Student: The target is a COQ10 START domain-containing protein from Nitrosopumilales, or possibly one domain of it: MPKFSLERIIDAKRESVYNIFSDFENFPKLFPQHFPSIRVRSVRNNISVVEEYLRLGDKEFLIMAKHVSNSPTSHDVFVIGGDAKGSIFKEKFLELEKGTKVMVEVDFKIKGKLKISSLFGKNTYEQDYGKILDDFVKNAEN

The starting binder is a nanobody: EVQLVESGGGLVQAGGSLRLSCVASGIIDSFDLMAWYRQPPGNERDWVATILGDDIDYADSVKGRFTVSRDNAKNTLYLQMNSLEPEDTATYYCWDFDEGIWGQGTLVTVSS

Modelled complex:
């Protein structure tokens, strides 16, 4: 089960970075290659239940996820159904003297056919997630 | 352990109706977190409807024409499709978010 951490330093204010990383409804417009579709199913306070399609490398995940947003410091995603059920993605945003540090912790639960695919080669989930993160960084620095 | 089997597809003329069934085999608690998707020939899967508890939401393209219902005693999810159009031609799949499984699909062909 892939478990990994990634960090990026972004040349932008924390609030601006947070808004880009947590505006998941806009992901299909900004990052259609990674998030072909997003549908918000319910919203209660800072918690959203979201049906989303995630592309990670050559793999596709249809998931139901709980997004917990504590602006501007954290955005946590809990996969409650679908592919990769039980996975957790935690994003933390630290204000630096210049810029923002984004720390991402991933605990990825792979099942069935997706687990078999990972056995054919190197574990590429961290690399593929890093590519997504790089696109977010690029967008946030515009 | 749980398998989903769709049925009820077939050839129908535009304006016609079909009722699709999605039968779960094995032990399933309920159909509280389910979806219908469809895959038109040569295209990606498109969202049709999502069931979240008592709330059911439909894609704009099918709203008013398609209705989801369920019979938990029979482990069956239904998709009633009325006023069918040629663009509804696709293989229809049910999706169970709790188990993370697709059904095998049932083909619907709508002729003009």
């Amino acid at each position: 089960m892939p478990k990994f951490s990634l960090e990026r330093i972004i040349d932008a204010k924390r609030e601006s970075v947070y808004n880009i990383f947590s505006d998941f409804e806009n992901f299909p417009k900004l990052f259609p290659q990674h998030f072909p579709s997003i549908r918000v199913r319910s919203v209660r306070n800072n918690i959203s239940v979201v049906e989303e399609y995630l592309r990670l490398g050559d793999k596709e995940f249809l998931i139901m996820a709980k997004h917990v947003s504590n602006s501007p410091t954290s955005h946590d995603v809990f996969v409650i159904g679908g592919d990769a059920k039980g996975s957790i993605f935690k994003e933390k945003f630290l204000e630096l003297e210049k810029g923002t540090k984004v720390m991402v912790e991933v605990d990825f639960k792979i099942k069935g056919k997706l687990k078999i695919s990972s056995l054919f080669g190197k574990n590429t989930y961290e690399q593929d997630y890093g590519k997504i993160l790089d696109d977010f960084v690029k967008n946030a620095e515009n | 352990e749980v398998q989903l089997v769709e049925s009820g597809g077939g050839l129908v003329q535009a304006g016609g109706s079909l009722r699709l069934s999605c039968v779960a085999s094995g032990i399933i608690d309920s159909f509280d977190l389910m979806a219908w998707y469809r895959q038109p020939p040569g295209n990606e899967r498109d969202w049709v409807a999502t069931i979240l508890g008592d709330d059911i939401d439909y894609a704009d393209s099918v709203k008013g024409r398609f209705t989801v219902s369920r019979d938990n005693a029979k482990n069956t999810l239904y998709l009633q499709m009325n006023s069918l159009e040629p663009e509804d031609t696709a293989t229809y799949y049910c999706w169970d978010f709790d188990e993370g499984i697709w059904g095998q699909g049932t083909l619907v062909t709508v002729s003009s």

Where does it sit?

Tutor: On target strands bearing charged R39, R41 and E51 and hydrophobic L62 and M64, and on a loop including G82, D83 and K85. Numbering is sequential, not antibody-style. All structures and binding outcomes here are computed, not measured. Each candidate is compared with the reference, the best design so far.

Student: Binder A35, in CDR1, only grazes target E51. What happens to binding with A35→S?

Tutor: It likely stays put, so the reference stands. Serine hydrogen-bonds to E51, but binder Y37 loses its bond to target R39, perhaps cancelling the gain.

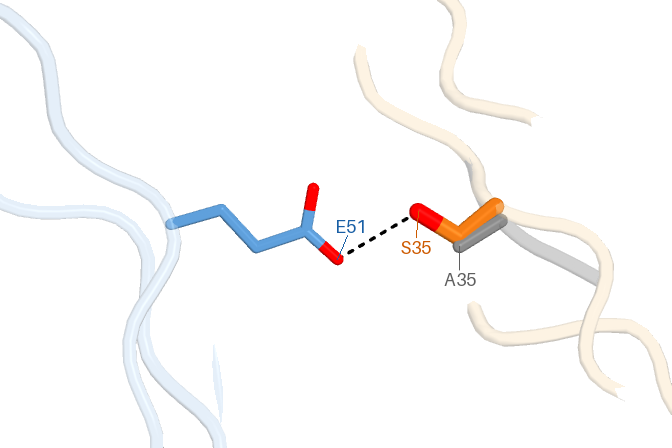
A35→S beside E51, with the old side chain gray, the new one orange and target residues blue. In every panel, a dashed line is a polar contact in that particular model; the text goes by what most predictions agree on, which may be fewer bonds.

Student: Binder D57, in CDR2, forms a salt bridge with target R41, while W95, in CDR3, rests against L62 and G82. Would D57→Q/W95→Q be a step backward?

Tutor: Yes, predicted binding worsens sharply, and no reliable pose emerges. Losing tryptophan's broad hydrophobic face may be costly, but this candidate cannot separate the substitutions.

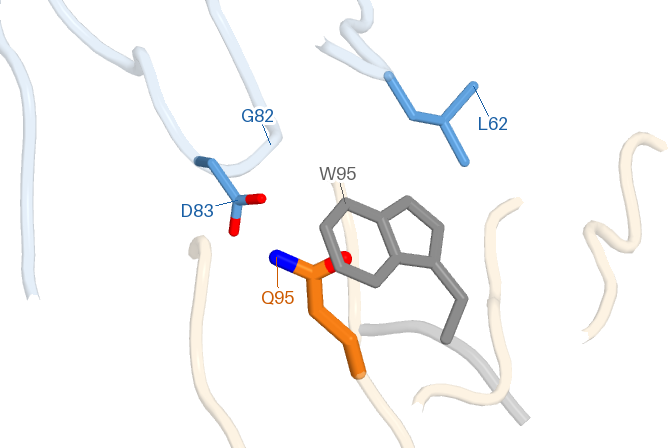
W95→Q near target L62, G82 and D83.

Student: Binder T50, in CDR2, touches target R41 and hydrogen-bonds to E51. CDR3's F97 nestles among E51, L62, I63, M64 and G81, with a backbone-to-backbone bond to G82. Might T50→W/F97→Q bind more poorly?

Tutor: Yes, much poorer binding is expected, with the placement uncertain. Tryptophan could crowd a polar spot, and glutamine could be a poor substitute for a well-packed ring.

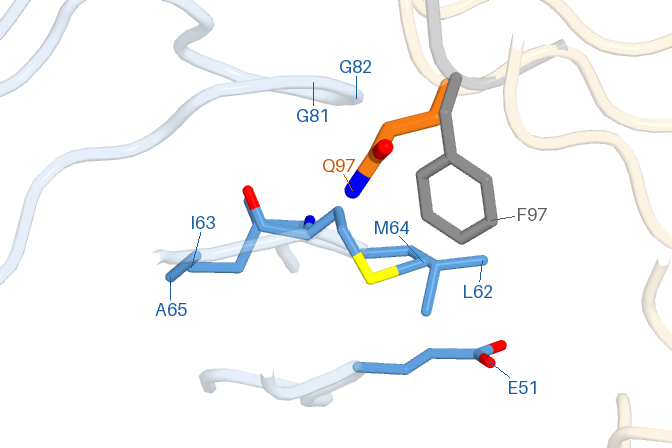
F97→Q overlaid on the reference pose, near target E51, L62, M64 and G82.

Student: Binder D98, in CDR3, has a backbone hydrogen bond with target K85. What does D98→Q do to binding?

Tutor: It likely goes down, and the pose becomes doubtful. A backbone bond needn't depend on the side chain, so I suspect the negative charge near that lysine matters.

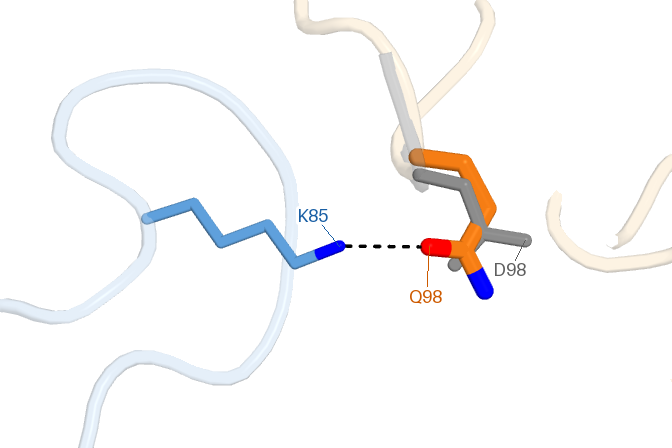
D98→Q beside target K85.

Student: Would A35→V/F97→K set the binder back? It changes the alanine grazing target E51 and the ring against L62 and M64.

Tutor: Yes, a long way in the prediction, leaving no trustworthy pose. Burying lysine's charge against hydrophobic residues is probably costly, though valine may contribute.

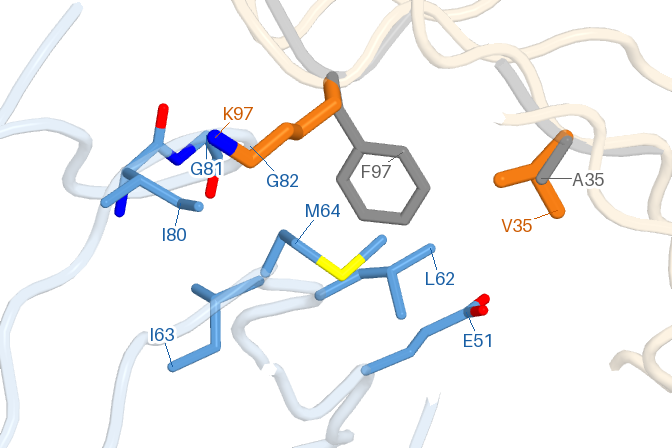
A35→V/F97→K overlaid on the reference pose, near target E51, L62 and M64.

Student: Might T50→K/F97→Y weaken binding? It replaces the threonine bonded to target E51 and that same packed ring.

Tutor: Yes, far weaker binding is expected, without a dependable pose. Lysine may repel target R39 and R41, or tyrosine's hydroxyl may fit badly; either could be responsible.

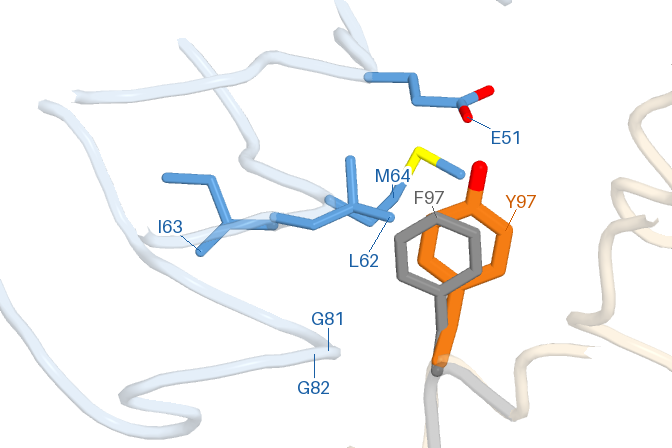
F97→Y overlaid on the reference pose, near target L62, M64 and G82.

Student: What happens with F97→N alone, replacing the ring lodged against target L62 through M64?

Tutor: Binding likely drops steeply, and no convincing pose remains. This isolates position 97: a small polar side chain apparently cannot replace the ring's packing.

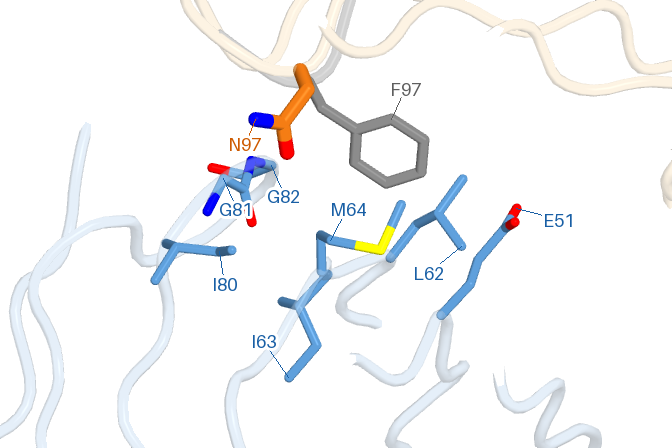
F97→N overlaid on the reference pose, near target L62, I63 and M64.

Student: In CDR2, binder D55 has no lasting target contact, and D57 pairs with target R41. Would D55→S/D57→Q be a step backward?

Tutor: No, a predicted step forward, and it becomes the reference. Q57 lies against R41 and hydrogen-bonds to both its backbone and side chain, which may outweigh the salt bridge. S55 makes no steady contact, and binder Y37 loses its bond to target R39. Credit stays shared, but with Q57 tolerated here, W95→Q looks the likelier cause of that earlier loss.

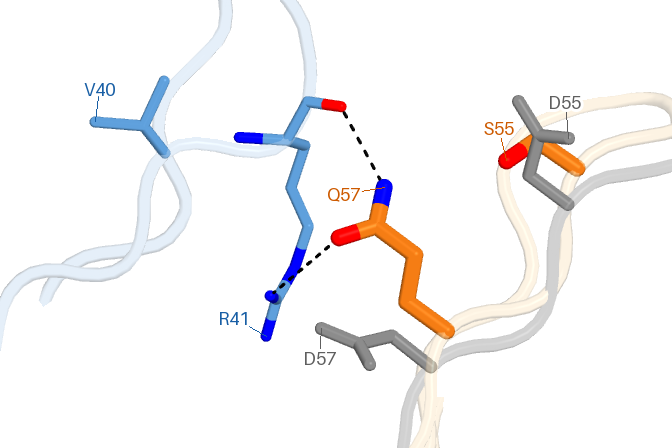
D55→S/D57→Q near target V40 and R41.

Student: Binder Q57 now holds target R41, and F97 still lies against L62 and M64. Might Q57→D/F97→W bind more poorly?

Tutor: Yes, poorer binding is expected. D57 regains the salt bridge but gives up the backbone bond, and W97 keeps the ring's contacts except G81. Binder E44 gains a salt bridge to target R55, while Y37 loses its bond to E51 and W47 its contact with R41. The looser hold on R41 may explain the decline, though neither substitution is isolated.

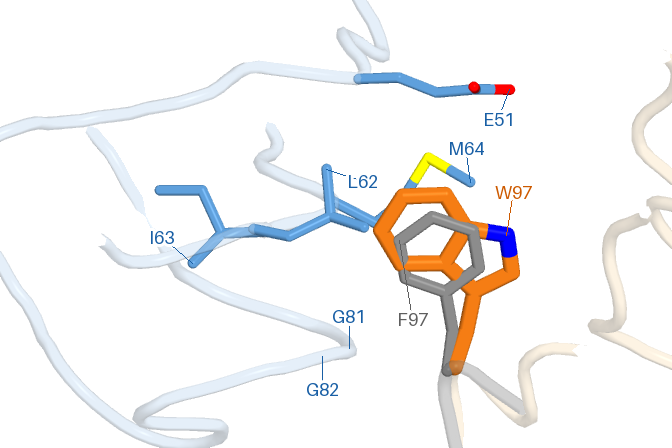
F97→W among target E51, L62, M64 and G82.

Student: Binder Q57 bonds to target R41, and CDR3's G100 just brushes G82 and D83. What happens with Q57→N/G100→Q?

Tutor: Binding likely falls a long way, with the pose unresolved. Asparagine may be too short to hold R41 as glutamine does, or the new glutamine too large beside the target loop.

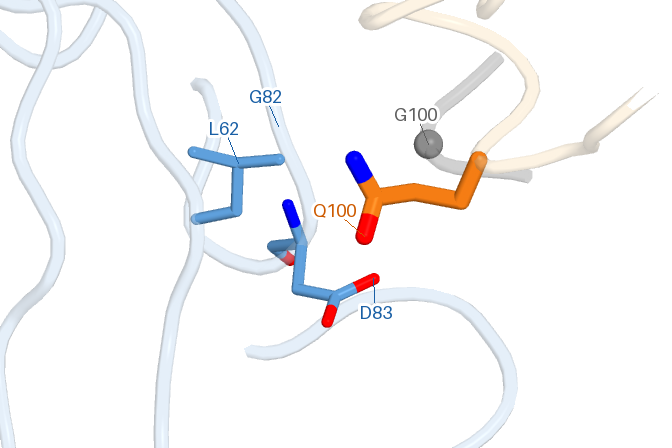
G100→Q near target L62, G82 and D83.

Student: Binder W95 and F97 both lean on target L62. Would W95→V/F97→S be a setback?

Tutor: Yes, a large predicted one, with no credible placement. Removing both rings probably leaves the hydrophobic patch poorly covered.

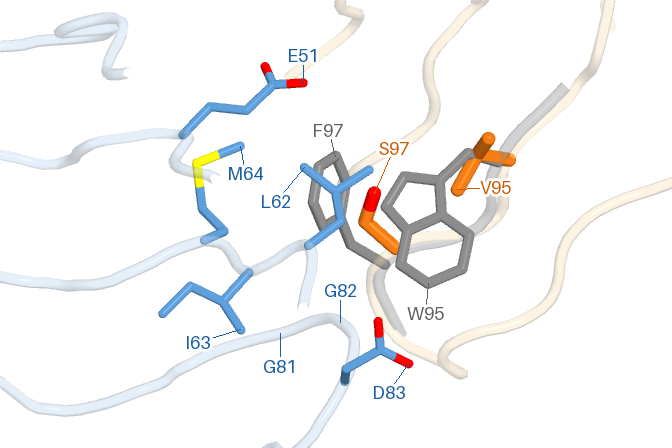
W95→V/F97→S overlaid on the reference pose, near target L62, M64 and G82.

Student: Binder T50 hydrogen-bonds to target R41 and E51, and F97 covers the L62 and M64 patch. Might T50→D/F97→W bind less well?

Tutor: No, it should bind better, and both substitutions enter the reference. D50 forms salt bridges with R39 and R41, while W97 keeps the ring's contacts and also presses on G82. Binder L52 and S55 now engage R41, though W47 lets go of it and L33 leaves target M64. Matching the arginines' charge plausibly helps. W97 also appeared in a weaker candidate, so its own contribution is unclear.

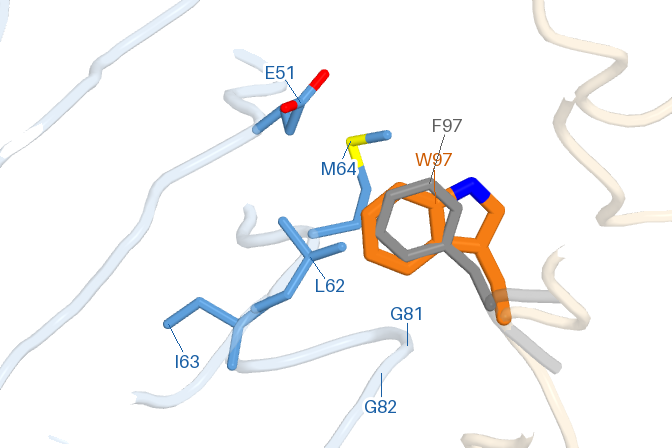
F97→W against target L62, M64, G81 and G82.

Student: Binder L33, in CDR1, now lacks a steady contact, and G100 skims target G82 and D83. What happens with L33→N/G100→S?

Tutor: Binding likely goes up, and this becomes the reference. S100 rests on G82 and hydrogen-bonds to D83's backbone and side chain, suggesting a small hydroxyl suits this loop. N33 makes no lasting contact, but could help indirectly.

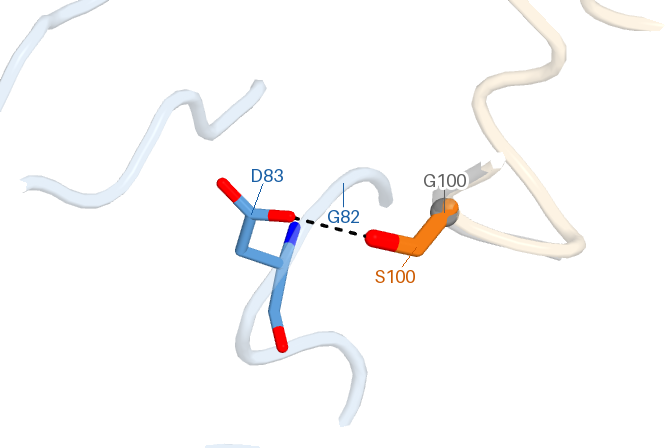
G100→S beside target G82 and D83.

Student: Would S100→H, replacing the serine bonded to target D83, be a step backward?

Tutor: Yes, predicted binding worsens greatly and the pose is uncertain, so serine stays. Histidine probably loses those bonds and crowds the loop, which would also fit the glutamine candidate.

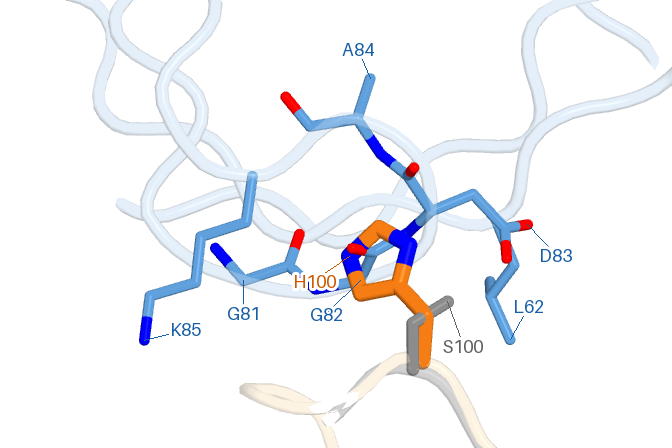
S100→H overlaid on the reference pose, near target G82, D83 and K85.

Student: Binder L52, in CDR2, touches target R41 and M64. Might L52→F bind more poorly?

Tutor: No, better binding is expected, and it is kept. F52 retains both contacts, reaches target I80 and adds a backbone hydrogen bond with R41. The larger ring seems to fill the space between arginine and the hydrophobic residues.

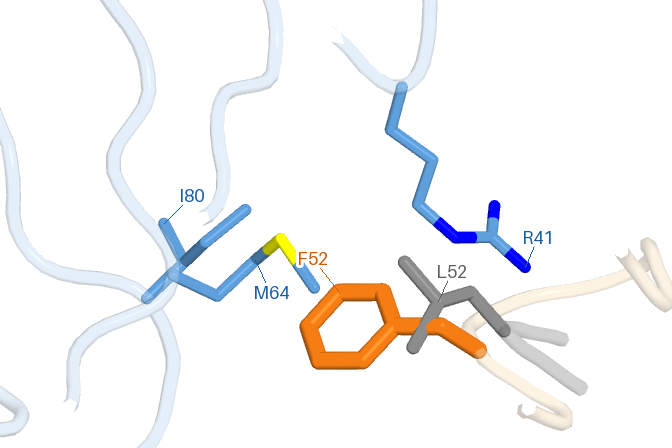
L52→F among target R41, M64 and I80.

Student: Which design is best overall?

Tutor: That one, carrying L33→N/T50→D/L52→F/D55→S/D57→Q/F97→W/G100→S. It has a confidently modelled interface and is predicted to bind far better than the start: EVQLVESGGGLVQAGGSLRLSCVASGIIDSFDNMAWYRQPPGNERDWVADIFGDSIQYADSVKGRFTVSRDNAKNTLYLQMNSLEPEDTATYYCWDWDESIWGQGTLVTVSS

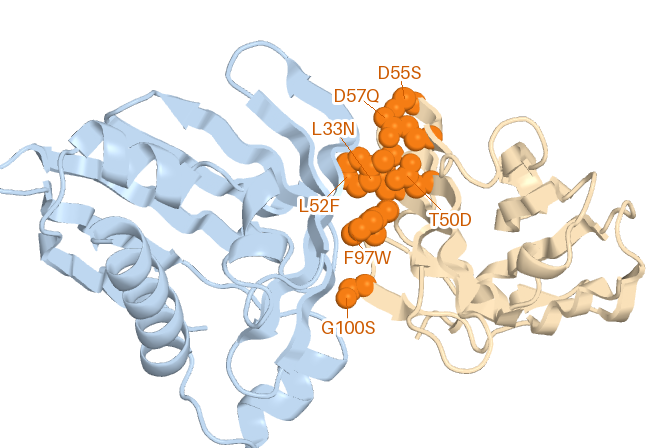
The final complex, with the target pale blue, the binder pale orange and changed side chains as orange spheres.

Student: So what does this target want from a binder?

Tutor: The predictions favor aromatic cover for its hydrophobic patch: phenylalanine or tryptophan at binder 97, with Y37, W95 and W102 against target L62, and F52 reaching M64 and I80. Around target R39 and R41, they favor aspartate at binder 50, with S55 and Q57 hydrogen-bonding to R41. At the loop, they favor acidic binder D98 facing target K85 and a small serine at 100 facing D83.

They argue against small polar residues at 97, bulk at 100 and removing the charge at 98. Lysine at 50 or 97, tryptophan at 50 and losing W95 also look unfavorable, though those appear only alongside other substitutions.